# Refining a minibinder against Verticillium longisporum pectate lyase

The target is pectate lyase from Verticillium longisporum.

Target sequence: MYSAKLLSLLAAVPATMACLGYEGGIPKATDTKSLDAPQYIKAGEVFDAEWVRYDRGQPCDGQSEGGEKDTVFVLEDGATLKNVIIGADQKEGVYCKGSCNLEFVWFENVCEDAISIKGDGLATIVGGGAYGAADKIIQHNGCGTVHVTNFYAEDYGKVYRSCGNCKGNCARTVHMEGVTAVNGGELMGINPNLGDKATYSNNCFPKTECQAYEGCDKANGDCEPSKAGKC

Starting binder: QKYDIDEFLNSDMMEDMSKEEKAVFQQIAQMVQKRFPGISNDEMGRIMKRLYRIFQQFDSPEEFLKFAEENEDNGFFDKLLELVR

Computed backbone of the complex, before any changes:
Amino acid sequence: MYSAKLLSLLAAVPATMACLGYEGGIPKATDTKSLDAPQYIKAGEVFDAEWVRYDRGQPCDGQSEGGEKDTVFVLEDGATLKNVIIGADQKEGVYCKGSCNLEFVWFENVCEDAISIKGDGLATIVGGGAYGAADKIIQHNGCGTVHVTNFYAEDYGKVYRSCGNCKGNCARTVHMEGVTAVNGGELMGINPNLGDKATYSNNCFPKTECQAYEGCDKANGDCEPSKAGKC
Amino acid sequence: QKYDIDEFLNSDMMEDMSKEEKAVFQQIAQMVQKRFPGISNDEMGRIMKRLYRIFQQFDSPEEFLKFAEENEDNGFFDKLLELVR
């Protein structure tokens, strides 16, 4: 028998009618393709997956951290990925190595991070959503800007995290508008002490919209961020 | 072949956790291993990832530990193991 807290979490529905965001529901896949290696989308290229499900054919393991070699898609500078379902049998979802555009990208489940932003430019994420991301939905390691519009998140740790301890750490900017998140932690985690800025409107979230951290730079030695209130 | 809790606690997933929060995860990991001595490292890792997400629902590490202790014998951990198998 589950505890009252667990049962209340299953029954707890915030005032969803107050949310202006994108509703959940993954589109029906037209086909499934299991990749043996990441699919690279060349600089400036648009890849429309036509609602095919892509994965890596290997279930999530519980042990080691993933990297670029473990992703489904790697987007080169200015590339666009759209209309795709990323299936559960992967370790990492999408890597953006520069500026990038994600349009209606859905994650059925993610072993670690759904979207990793490694570039310094603008990353835009419009529509889509993610379910069961074990770590972060959006990990922002580059030194630029992320804009998220009309996105659905369920059963997640964090929707967005600006790297709190990257080597050569830097200021980052995030904007979130129309995000609907249920059964998870913070929407945004940022390091204002390193110059990070967040703007947001019309989001629906379970507890915390913006969590501030005191971030650090591993170029100056081993360190970890610490929570510093809300932003 | 023992599960390396220190590797989990030092992972990128746990980078935002305080020492007090990490200590709670270590205690709960010990509870899981004690309850399931035959648990595989892969199963243990998957459980710890789920516990990370569940922790986000709590206001403090003390409340999370209390929850885990209160639910140690009522099938909660058994359900977690079932879900990761």

All structures here are modeled, and every effect on binding is a prediction drawn from them, not a measurement.

## 1. N71E

N71E, in the binder's fourth helix, is predicted to improve binding. The asparagine has no lasting contact with the target, and the longer glutamate only grazes target S3 and L6, too little to explain the gain. This variant becomes the working design.

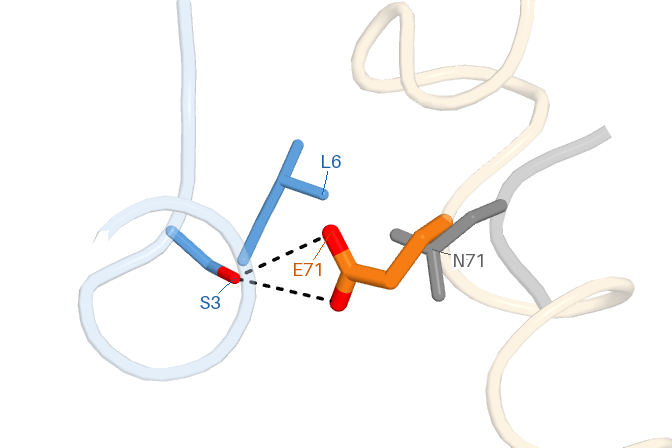
N71E beside target S3 and L6, with the old side chain gray, the new one orange and target residues blue. Dashes in these pictures mark polar contacts in a single prediction; the text follows the consensus of the predictions, so the two can differ.

## 2. S11K

The loop change S11K is predicted to diminish binding sharply. Lysine rests against target E65, which serine only brushes, but binder E15 loses its salt bridge to target K136, and binder D12 sits near the like charge of target D113. An attractive local pairing seems to come at its neighbors' expense, so S11 stays.

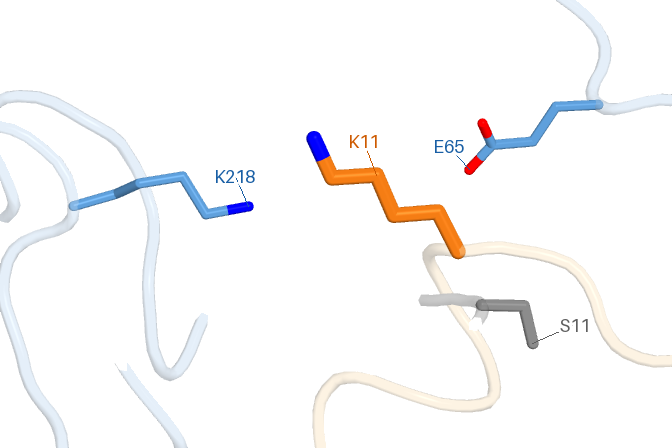
S11K with target E65 and K218.

## 3. D12S, G45Y and Y52V

Together, D12S, G45Y and Y52V are expected to help. Serine at loop position 12 removes a negative charge near target E65. In the third helix, Y45 covers target C60, D61 and G62, where glycine offered almost no surface. V52 gives up the tyrosine's hydrogen bond to target K158 and settles against target A134. Each is a plausible contributor, but this variant cannot separate them. All three enter the working design.

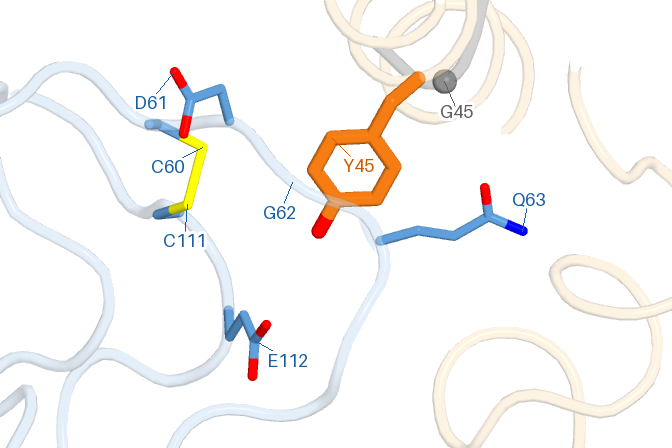
G45Y beside target C60 to Q63, C111 and E112.

## 4. E7N, M17R and K22R

Combining E7N, M17R and K22R is predicted to impair binding severely. None of the original residues holds a steady target contact. N7, in the first helix, now hydrogen-bonds to the backbone of target Q63, the loop residue R17 skims target A134, D135 and E224, and R22 in the second helix stays clear. Binder M13 and D42 lose their packing against target D135 and D61, respectively. The cause remains uncertain, and all three changes are dropped.

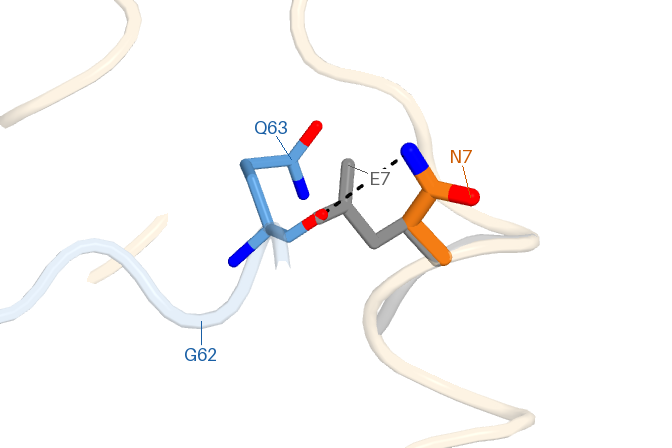
E7N near target G62 and Q63, with the old binder laid onto the new pose.

## 5. V52S

V52S is expected to hurt. Valine's branched, nonpolar side chain fits against the methyl group of target A134, whereas the smaller, polar serine hardly reaches it. Binder D42 and Y45, along the same helix, also lose packing with target D61. Valine probably helps seat this helix, and it is retained.

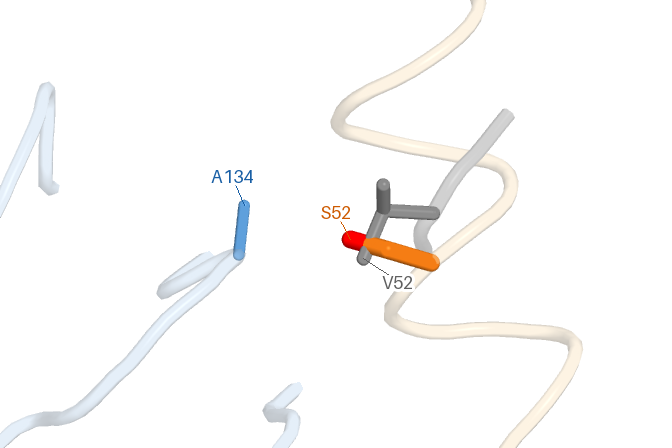
V52S next to target A134.

## 6. E21D

Shortening an acid in the second helix, E21D is predicted to diminish binding. Glutamate just reaches target K227, while aspartate makes no steady contact. So faint a contact is an incomplete explanation, though binder Q56 also loses its hold on target G185 and K207. The working design keeps E21.

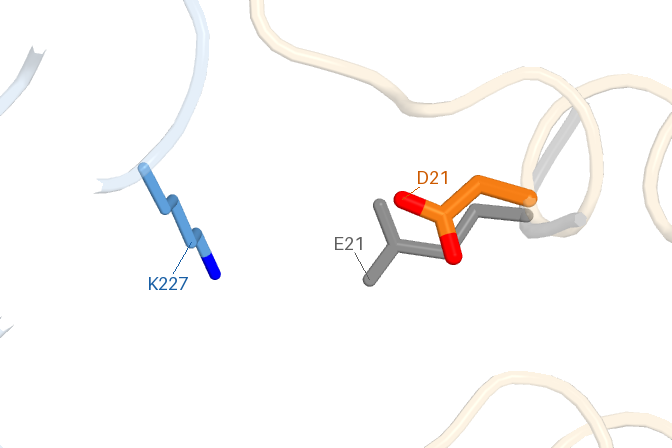
E21D near target K227.

## 7. Q56D

Q56D, in the third helix, is predicted to impair binding. Glutamine lies against target G157 and G185 and hydrogen-bonds through its backbone to target K207. Aspartate keeps only the G157 contact, gains a salt bridge with target K158 and approaches the like charge of target E186. Binder D16 meanwhile loses its packing with K158, suggesting that the new acid disturbs an existing pairing. Q56 stays.

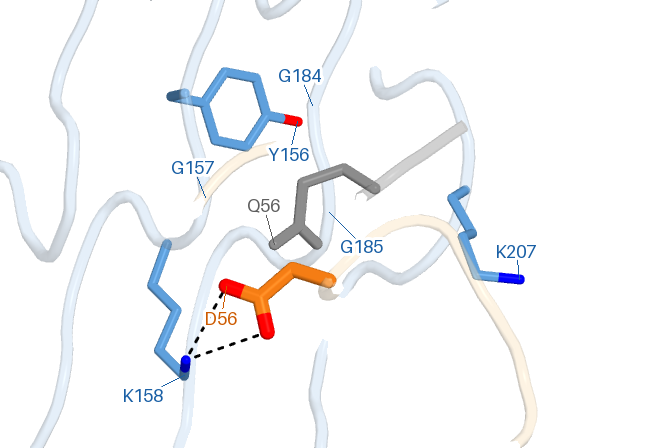
Q56D among target Y156, G157, K158, G184, G185 and K207.

## 8. Y3W, D16A and E21R

The variant with Y3W, D16A and E21R is expected to hurt badly. No reliable bound arrangement emerges, so its contacts cannot be read. In the working design, Y3 and E21 make little or no target contact, but the loop residue D16 forms salt bridges with target K158 and R161 and leans on target Y213. Losing that charge is a likely cause, although the changes are not separated. None is kept.

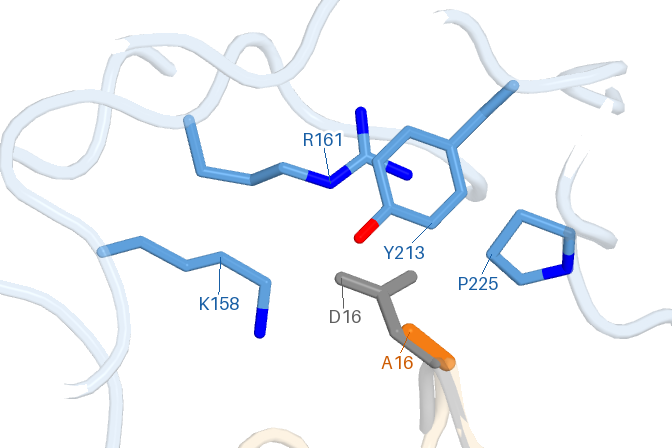
D16A near target K158, R161, Y213 and P225, with the variant laid onto the earlier design's pose.

## 9. N41S

In the third helix, N41S is predicted to boost binding. Asparagine has no steady target contact, and serine only brushes target Q63. Nearby, binder Y45 now reaches Q63, and binder R46 trades a hydrogen bond to the backbone of target C60 for a salt bridge with target D61. The smaller residue may let its neighbors settle against this loop. S41 joins the working design.

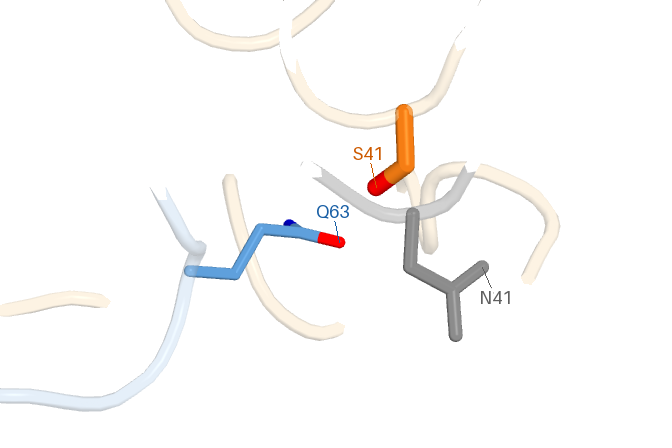
N41S beside target Q63.

## 10. L83F

L83F, in the fifth helix, is predicted to diminish binding. Both side chains touch target L10, so the ring finds no new partner. Elsewhere, binder V52 and R53 lose contact with target A134 and G132, respectively. The bulkier residue may shift how the binder sits, and leucine is retained.

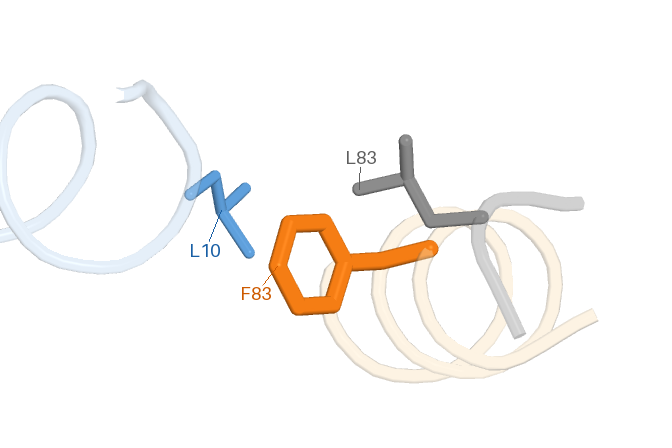
L83F against target L10.

## 11. D16V

D16V alone is predicted to impair binding drastically. Valine cannot replace aspartate's salt bridges to target K158 and R161, and the complex can no longer be modeled with confidence. This basic site appears to need an opposing charge, so D16 stays.

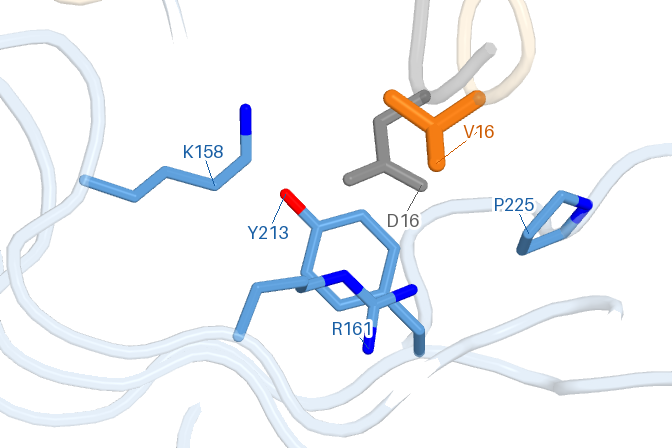
D16V near target K158, R161, Y213 and P225.

## 12. E21Q, Y45R and R46H

Making E21Q, Y45R and R46H together is expected to hurt considerably. Q21 loses the faint touch on target K227. Y45 spans target C60 to Q63 and hydrogen-bonds to target K91, whereas arginine manages only contact with Q63 and a hydrogen bond to the D61 backbone. H46 touches target D61 without a salt bridge and bonds to the C60 backbone. Losing the tyrosine's broad coverage may matter most. The variant is set aside.

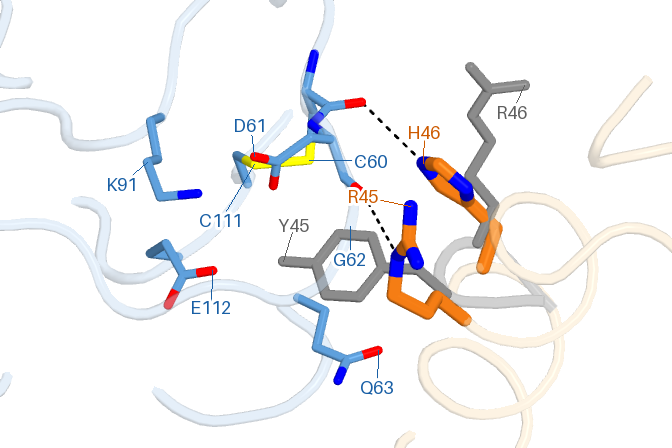
Y45R and R46H beside target C60 to Q63, K91, C111 and E112.

## 13. R46H

By itself, R46H is predicted to leave binding about the same. Histidine replaces the salt bridge to target D61 with packing against target C60 and a hydrogen bond to its backbone, apparently an even trade. The previous variant's decline therefore probably stems from Y45R, E21Q or the combination. The working design keeps R46.

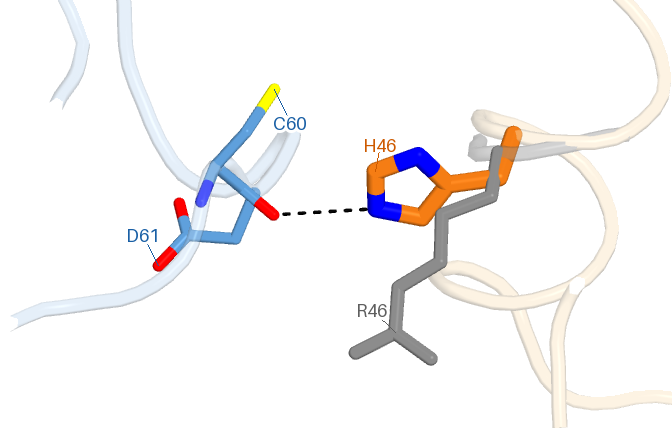
R46H with target C60 and D61.

## 14. Y45I

Y45I is predicted to diminish binding. Isoleucine still touches target G62 and Q63 but misses C60 and D61, and it has no hydroxyl for target K91. Binder Y3, D4 and E7 also let go of Q63. Hydrophobicity alone seems a poor substitute for a broad ring with a polar tip, and Y45 remains.

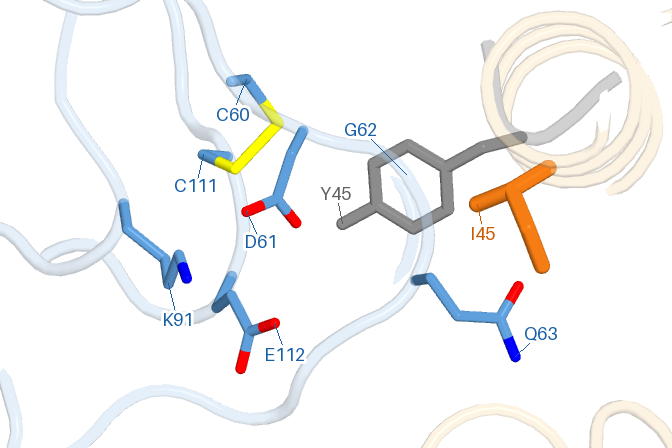
Y45I beside target C60 to Q63, K91, C111 and E112.

## 15. D16S

D16S is predicted to impair binding greatly. Serine hydrogen-bonds to target D135 and K158 and still touches R161, but both salt bridges and the contact with target Y213 vanish. Since polar serine and nonpolar valine both fare poorly, the negative charge is probably what matters. D16 is kept.

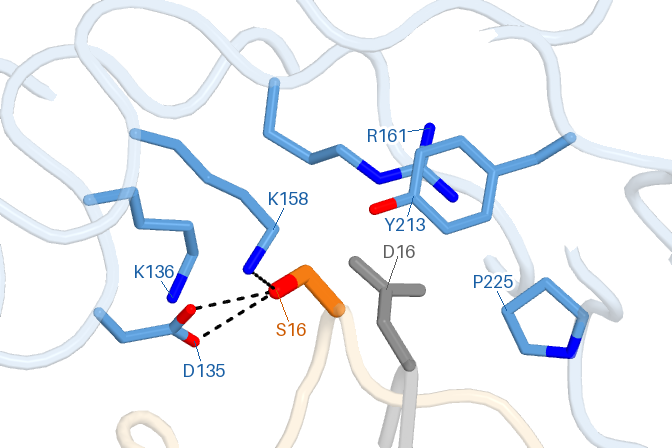
D16S among target D135, K136, K158, R161, Y213 and P225.

## 16. S12D

Restoring the original aspartate with S12D is expected to make little difference to binding. Serine hydrogen-bonds to target E65 through both side chain and backbone, while aspartate rests against it despite their like charges. This tolerance suggests that the third variant's gain owed more to G45Y, Y52V or both. S12 stays.

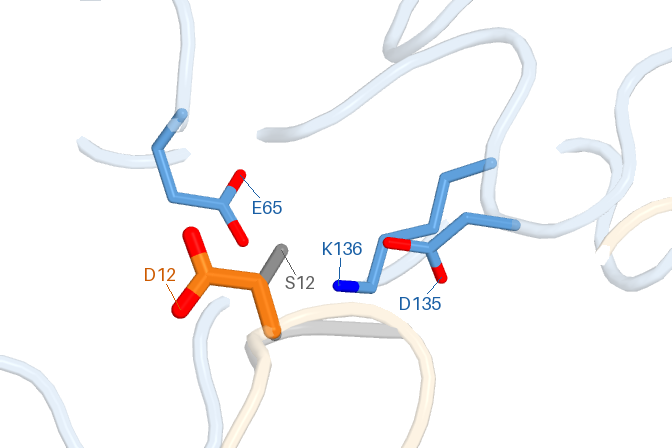
S12D near target E65, D135 and K136.

## What the target wants from a binder

The best design is the ninth variant, carrying D12S, N41S, G45Y, Y52V and N71E. It is predicted to bind far better than the starting design, with a confidently modeled interface.

Final binder: QKYDIDEFLNSSMMEDMSKEEKAVFQQIAQMVQKRFPGISSDEMYRIMKRLVRIFQQFDSPEEFLKFAEEEEDNGFFDKLLELVR

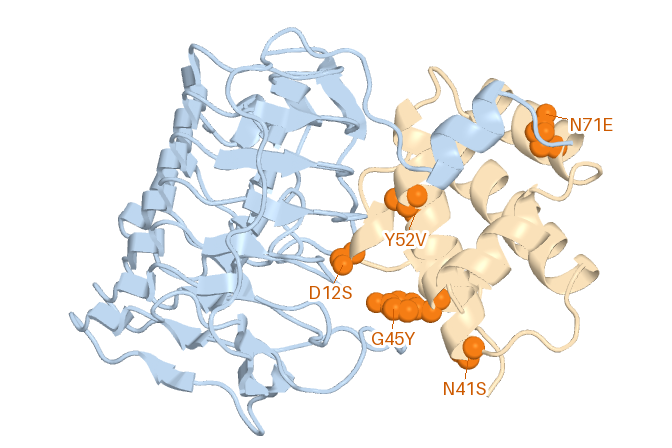
The final complex, with the target pale blue, the binder pale orange and side chains that differ from the start as orange spheres.

The predictions most clearly favor an aspartate at binder position 16, pairing with target K158 and R161. Along the binder's third helix, they favor a small residue at 41, tyrosine at 45 to cover target C60 to Q63 and reach K91, nonpolar valine at 52 against target A134, and neutral glutamine at 56 against target G157 and G185.

Binder I54, F58, F67, F76, L80 and L83 form a hydrophobic face against target L6, L9 and L10. Only position 83 is varied there, and leucine is preferred to phenylalanine. Glutamate is favored at 21 and 71 for less clear reasons, while 12 accepts serine or aspartate and 46 accepts arginine or histidine.

The predictions argue against removing the charge at 16, trimming the side chain at 45, or making 52 small and polar. They also discourage lysine at 11 and aspartate at 56, where a new charge finds a partner on the target but established contacts nearby are lost.